The target is an acylphosphatase from candidate-phyla bacteria: MKTQLHSVVTGEVQGVMFRDFVQRKARSLGIVGTVKNQPNGSVEVIAVGEKERLEELLKMMHKGPLLTRIRNRVDGISIEWGESTQNFYDFKIIY

The starting binder is a nanobody: QVQLQESGGGLVQPGGSLRLSCAASGFTFSNYLMSWVRQAPEKGLEWVSTIFVTGDTTYYKDSVKGRFTVSRDNAKNTLYLQMNSLKPEDAAQYYCARDILGISGGFDLDRTLRGQGTQVTVSS

Modelled complex:
Amino acid sequence: MKTQLHSVVTGEVQGVMFRDFVQRKARSLGIVGTVKNQPNGSVEVIAVGEKERLEELLKMMHKGPLLTRIRNRVDGISIEWGESTQNFYDFKIIY
Amino acid sequence: QVQLQESGGGLVQPGGSLRLSCAASGFTFSNYLMSWVRQAPEKGLEWVSTIFVTGDTTYYKDSVKGRFTVSRDNAKNTLYLQMNSLKPEDAAQYYCARDILGISGGFDLDRTLRGQGTQVTVSS
């Protein structure tokens, strides 16, 4: 069952390494969508896939410090579940 | 309509225990991760704990690890927080919240799917 996760990630999360981390993990989980920096310093994630896989992505984003030769600290993740209204074929970083 | 109702707060001595409950209705409770957050007077919202849908995965703020235990009963649509070894710094209004993971500072209570809260007071 395909579901959409729309998340805003707050903290020290802007930088190519965090979005690259998210892209790599999403791809490994079979998740499609996008990740982009927002003007307010947060990172927006739109992810489409199986709900259990999306929950694994949430866990990985929260635990990001295991890869923490990156200077990221995730302070919080907002979560909005919904139906996908776009066709994604890959998980891409949007600049 | 989605509703969350916290209960179980009260006045305890330092070192005491309380068990908070959160009754959920208006949504399929077992499909959502849930969190406890708290707010002391004149402070921002502070994340305390998160539990994932099956209850097998839990996260805690460092200062409460080993003292607090989050749990859920999906058959009863209820979230719990067992608080042991309570300290004065734990005194706050406690809220259960849906769809939040790891929040510190800058939190908008008006946009959080949460209940009205239950007060925990710790005094000697």

Numbering is sequential along each chain, not by an antibody scheme. The site spans a target helix, from Lys51 to Lys63, and a strand, from Asp75 to Trp81. The binder's CDR2 lies against the helix, CDR1 covers target Ile79 and Trp81, and CDR3 pairs with the strand through backbone hydrogen bonds. All structures and binding effects are computed, not measured, and may be mistaken.

Each step alters the parent, the best design so far. What happens with Leu33→Glu in CDR1?

Result: The calculation strongly disfavors it. Leu33 rests against target Ile79, and the variant has no reliable bound pose, probably because a charge is costly to bury on this hydrophobic patch.

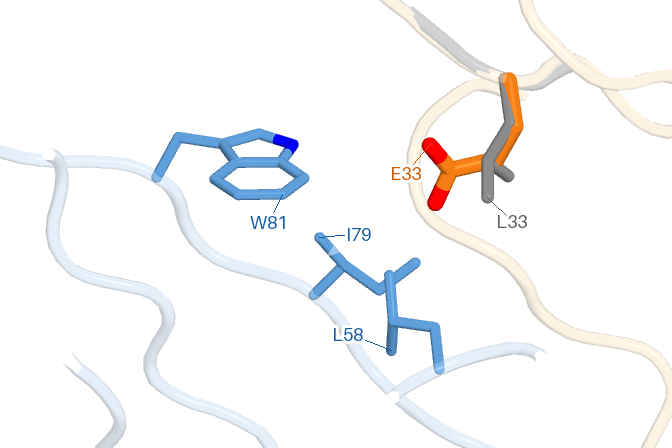
Leu33→Glu overlaid on the parent's pose, with the old side chain gray, the new one orange, and target Leu58, Ile79 and Trp81 blue. Dashes in these pictures mark polar contacts in a single prediction; a bond that most other predictions lack is treated as absent in the text.

What about Asn31→His and Leu33→Val in CDR1, with Phe52→Ile in CDR2?

Result: Binding is predicted to diminish sharply. In the parent, Asn31's backbone hydrogen-bonds to target Lys51, Leu33 meets target Ile79, and Phe52 lies across target Glu55 and Lys59. The variant cannot be placed confidently. Smaller side chains may leave gaps, but no single change can be blamed.

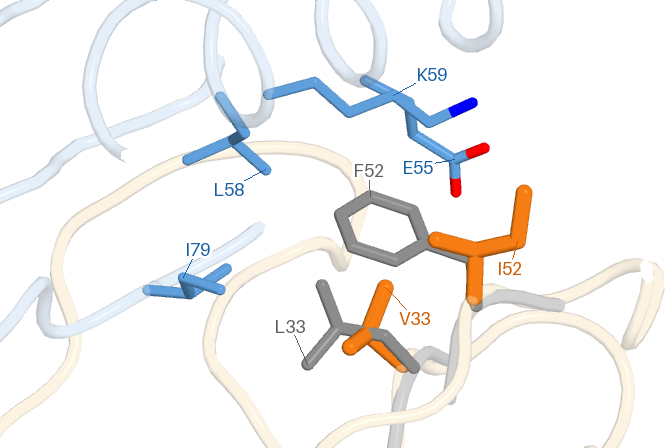
Phe52→Ile and Leu33→Val on the parent's pose, near target Glu55, Leu58, Lys59 and Ile79.

How does Phe107→Tyr in CDR3 fare?

Result: It is favored by the calculation and becomes the parent. Phenylalanine has no consistent target contact, whereas tyrosine settles against target Ser78. The added hydroxyl may suit this polar spot on the strand.

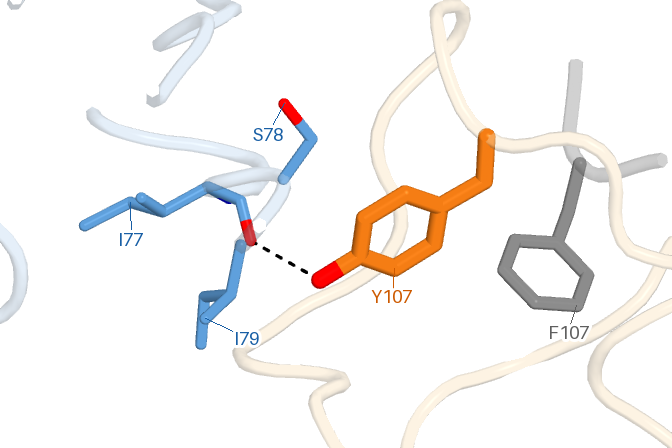
Phe107→Tyr on the new pose, beside target Ile77, Ser78 and Ile79.

What does Ser104→Thr in CDR3 do?

Result: It is strongly disfavored, and the parent stays. Serine touches target Gly76, while threonine, with its extra methyl, also reaches target Ile77. These contacts do not explain the loss.

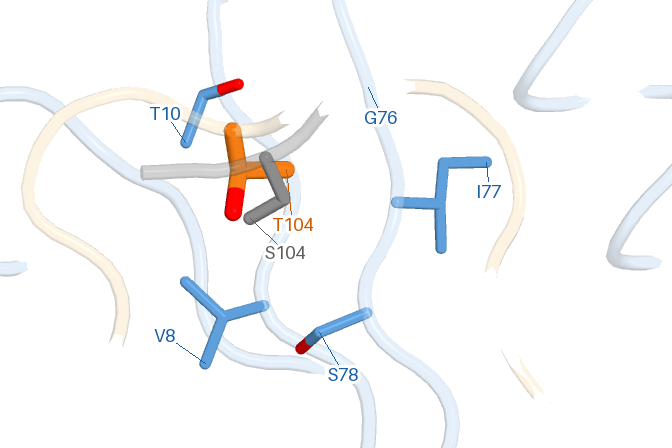
Ser104→Thr among target Val8, Thr10, Gly76, Ile77 and Ser78.

What follows from Val53→Ser in CDR2?

Result: Predicted binding is about the same, so the change is not kept. A hydrogen bond replaces packing against target Glu55, and binder Asp56 gains a salt bridge to target Lys59. The polar gains may simply offset the lost packing.

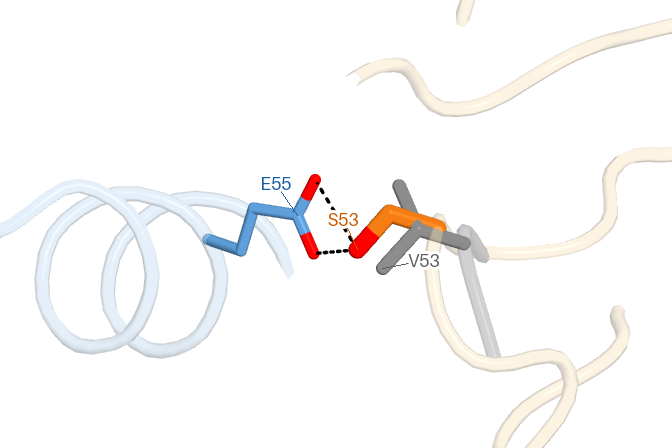
Val53→Ser next to target Glu55.

What if Val53→Ser and Tyr59→Asn in CDR2 come together with Ser104→Thr?

Result: The set is predicted to boost binding, and all three carry forward. Ser53 again hydrogen-bonds to target Glu55, and binder Asp56 forms its salt bridge. Where Tyr59 leans on target His62 and Lys63, Asn59 both touches and hydrogen-bonds to that histidine. Thr104 extends beyond target Gly76 to Thr10, Ile77 and Ser78. Since threonine alone is strongly disfavored, its effect seems to depend on the accompanying changes.

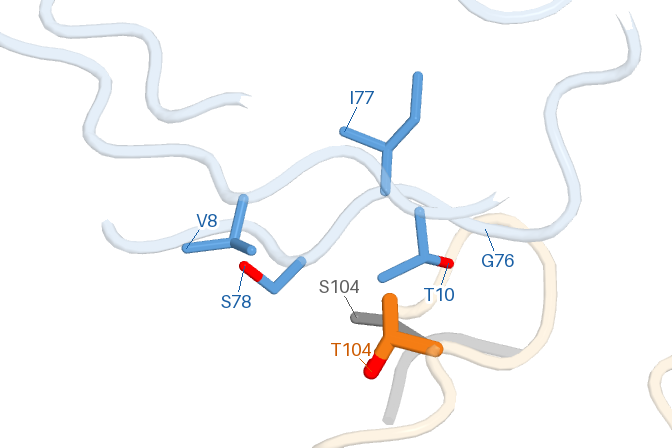
Ser104→Thr with target Val8, Thr10, Gly76, Ile77 and Ser78.

How does the new parent respond to Gly102→Tyr in CDR3?

Result: Predicted binding diminishes greatly. Gly102 only grazes target His62, Asp75 and Gly76, yet with tyrosine no dependable pose emerges. The loop may need glycine's backbone freedom, or lack room for a ring.

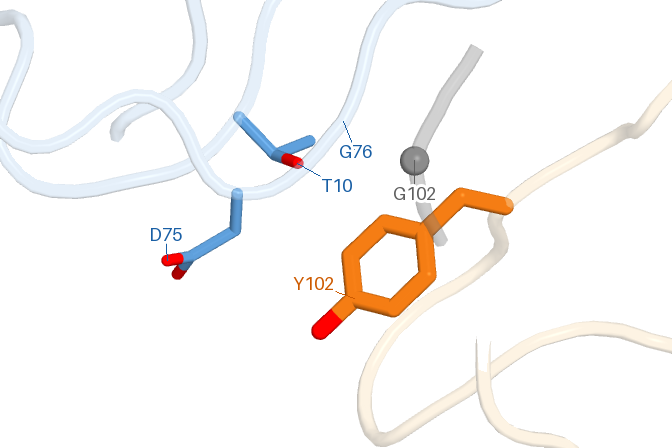
Gly102→Tyr on the parent's pose, near target Thr10, Asp75 and Gly76.

What comes of the reversals Asn59→Tyr, Thr104→Ser and Tyr107→Phe?

Result: The calculation disfavors this step. Tyr59 regains target Lys63 but lacks the hydrogen bond to target His62, Ser104 touches only target Asp75, and Phe107 leaves target Ser78. Binder Phe52 picks up target Leu58, while framework Trp47 loses target His62. The cost cannot be divided among the three changes.

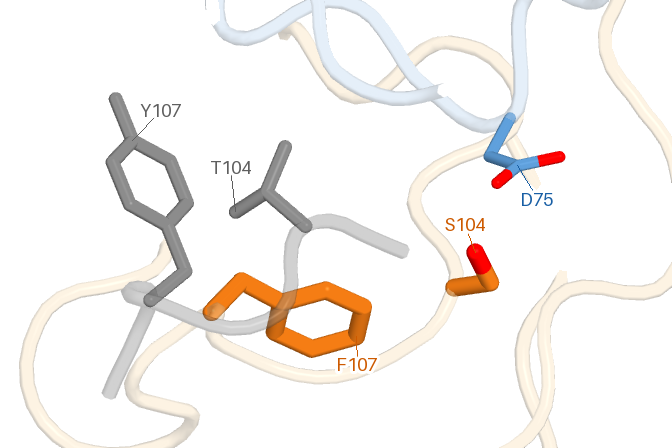
Thr104→Ser and Tyr107→Phe on the new pose, with target Asp75.

What about Tyr32→Arg in CDR1, with Leu101→Val and Gly102→Asn in CDR3?

Result: They are heavily disfavored, and no convincing complex is found. In the parent, Tyr32 lies against target Trp81. Leu101, next to the lightly engaged Gly102, nestles among target Leu58, His62 and Ile77 and pairs with that isoleucine's backbone. Lost hydrophobic packing or a less flexible loop could be responsible.

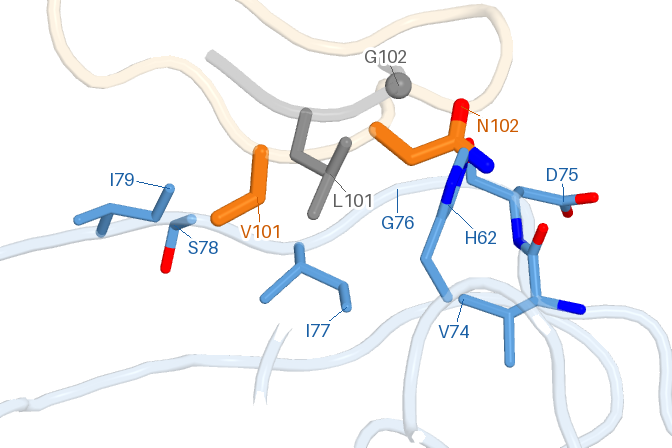
Leu101→Val and Gly102→Asn on the parent's pose, by target His62 and Val74 through Ile79.

What does Tyr107→Phe do by itself?

Result: It is predicted to diminish binding, so tyrosine stays. The contact with target Ser78 disappears, and binder Thr104 slips off target Gly76 and Ile77. This suggests that the hydroxyl helps seat the neighboring stretch of CDR3.

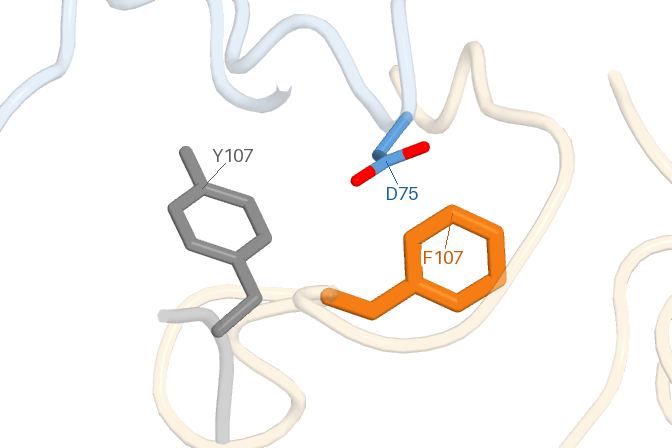
Tyr107→Phe on the new pose, with target Asp75.

How does Gly102→Pro fare?

Result: The calculation strongly disfavors it. Glycine's glancing contact with target His62, Asp75 and Gly76 gives way to an uncertain pose. Proline is much smaller than tyrosine but restricts the backbone, which fits a need for flexibility or for no side chain at all.

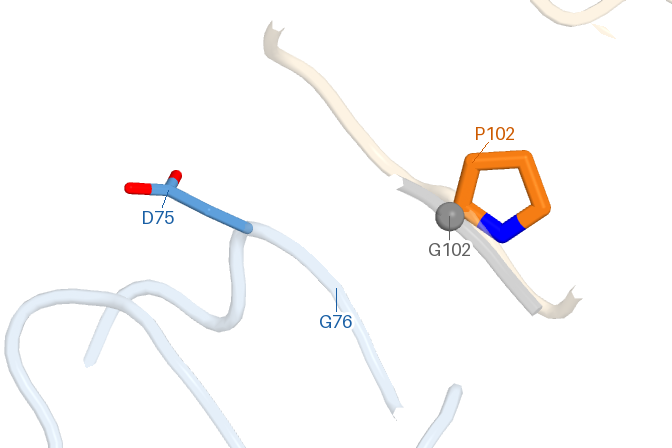
Gly102→Pro beside target Asp75 and Gly76.

What happens with Ile100→Val in CDR3?

Result: A boost in binding is predicted, and the variant becomes the parent. Valine is one carbon smaller, but neither residue keeps a contact with the target, so the contacts leave the gain unexplained.

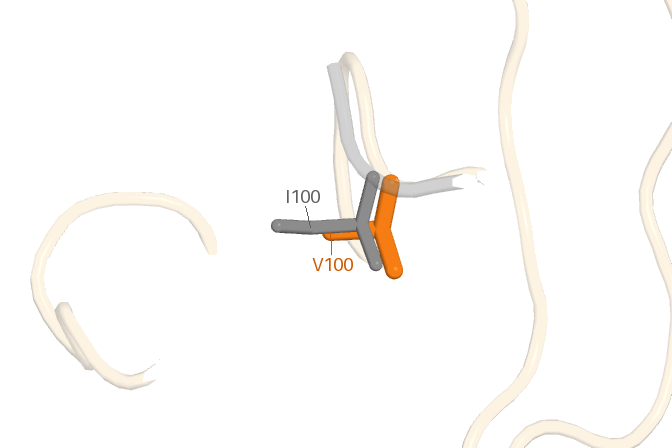
Ile100→Val, with no target residue close enough to draw.

What is the effect of Leu33→His in CDR1?

Result: Binding is predicted to diminish steeply. Leucine fits against target Ile79, whereas the histidine variant has no trustworthy pose. Histidine, like glutamate, probably brings too much polarity to this patch.

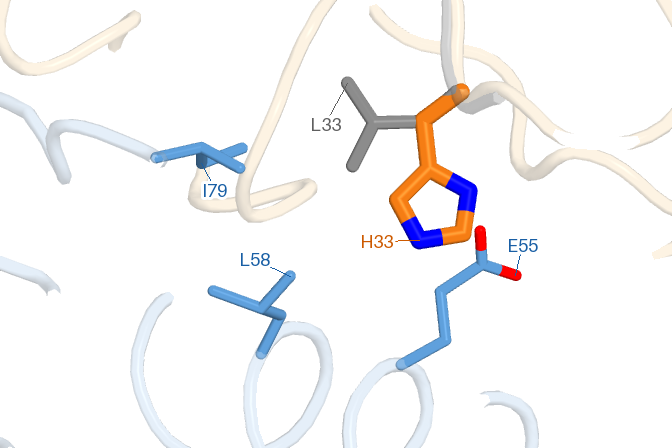
Leu33→His on the parent's pose, near target Glu55, Leu58 and Ile79.

What does Gly102→Tyr do in a parent carrying Val100?

Result: It is again strongly disfavored. Glycine skims target His62, Asp75 and Gly76, and the tyrosine variant cannot be reliably positioned. Trimming the nearby side chain apparently does not relieve the constraint.

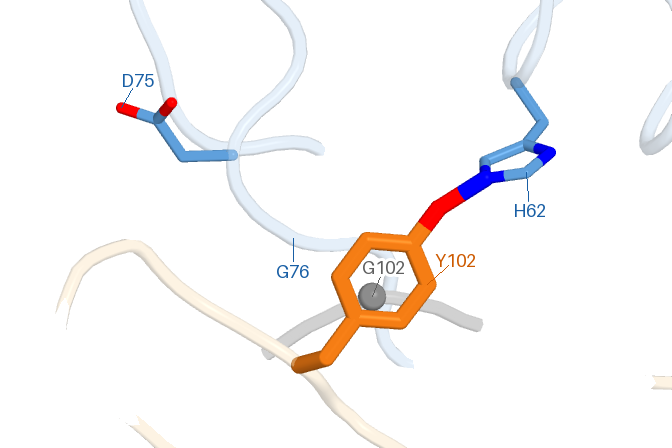
Gly102→Tyr beside target His62, Asp75 and Gly76.

How does Asp56→Trp in CDR2 fare?

Result: This change is heavily disfavored by the calculation, so aspartate stays. Asp56 forms a salt bridge with target Lys59, while the bulky, uncharged tryptophan makes no lasting target contact. Binder Thr57 also loses its hydrogen bond to that lysine, and binder Asn59 no longer rests against target His62. The charge pair probably helps hold CDR2 on the helix.

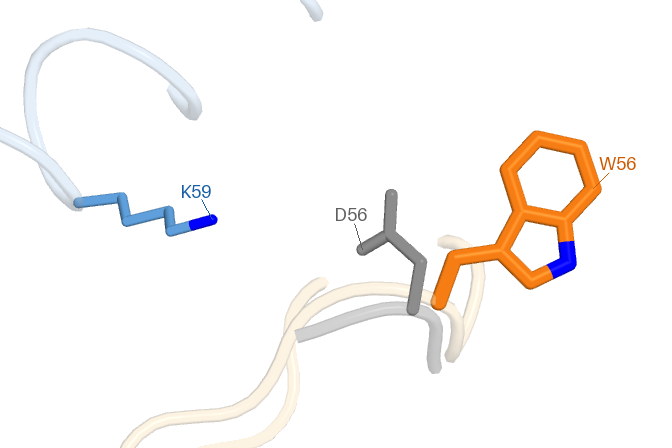
Asp56→Trp next to target Lys59.

What follows from Asn59→Arg in CDR2?

Result: The calculation favors it, and it is kept. Arginine still lies against target His62 but trades the hydrogen bond to it for one to the backbone of target Lys59, plausibly through its longer reach. Binder Ile103 gains backbone hydrogen bonds to target Thr10 and Gly76, while binder Thr104 loses touch with that threonine.

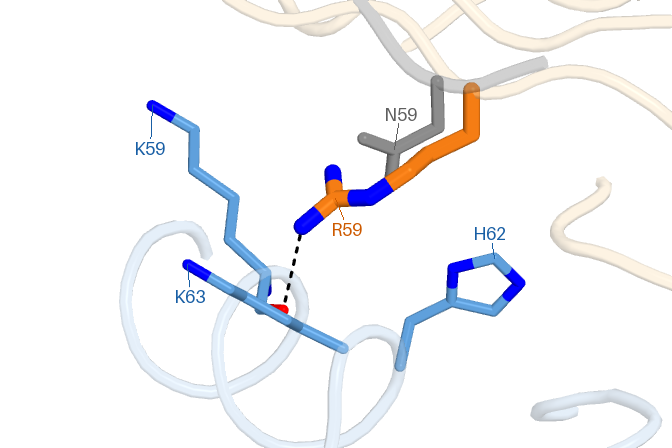
Asn59→Arg against target Lys59, His62 and Lys63.

The best design overall carries Val53→Ser, Tyr59→Arg, Ile100→Val, Ser104→Thr and Phe107→Tyr, and is strongly favored over the start by the calculation: QVQLQESGGGLVQPGGSLRLSCAASGFTFSNYLMSWVRQAPEKGLEWVSTIFSTGDTTRYKDSVKGRFTVSRDNAKNTLYLQMNSLKPEDAAQYYCARDVLGITGGYDLDRTLRGQGTQVTVSS

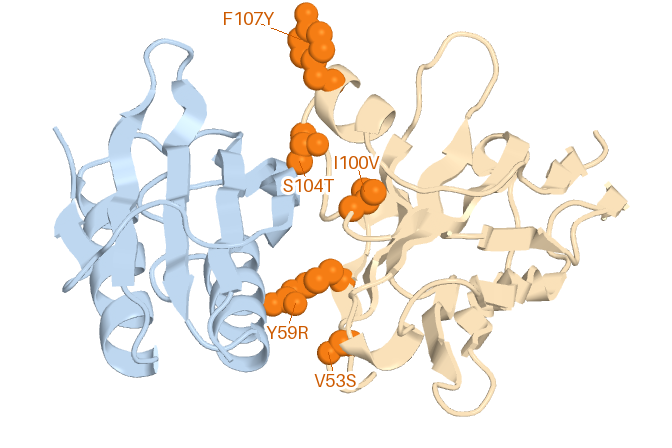
The final complex, with the target pale blue, the binder pale orange, and side chains that differ from the start as orange spheres.

What does this target want from a binder?

The predictions favor a hydrophobic center, with binder Leu33 on target Ile79, Tyr32 on target Trp81, and Leu101 among target Leu58, His62 and Ile77. Of these, only Leu33 is tested alone. Alongside, binder Asp99 hydrogen-bonds to target Trp81, and the backbones of binder Leu101 and Ile103 pair with the target strand.

Along the helix, they favor polar partners around binder Phe52: Asp56 for a salt bridge to target Lys59, and the long Arg59 to reach that lysine's backbone and lie on target His62. Binder position 53 accepts valine or serine. In CDR3, they prefer glycine at 102, valine over isoleucine at 100, and tyrosine over phenylalanine at 107, although the tyrosine's contact with target Ser78 is not a steady feature of the final model.

The changes to avoid, by these predictions, are a charged or polar residue at binder position 33, a large uncharged ring in place of the aspartate at 56, a bulky or rigid residue at 102, and threonine at 104 without the accompanying CDR2 changes.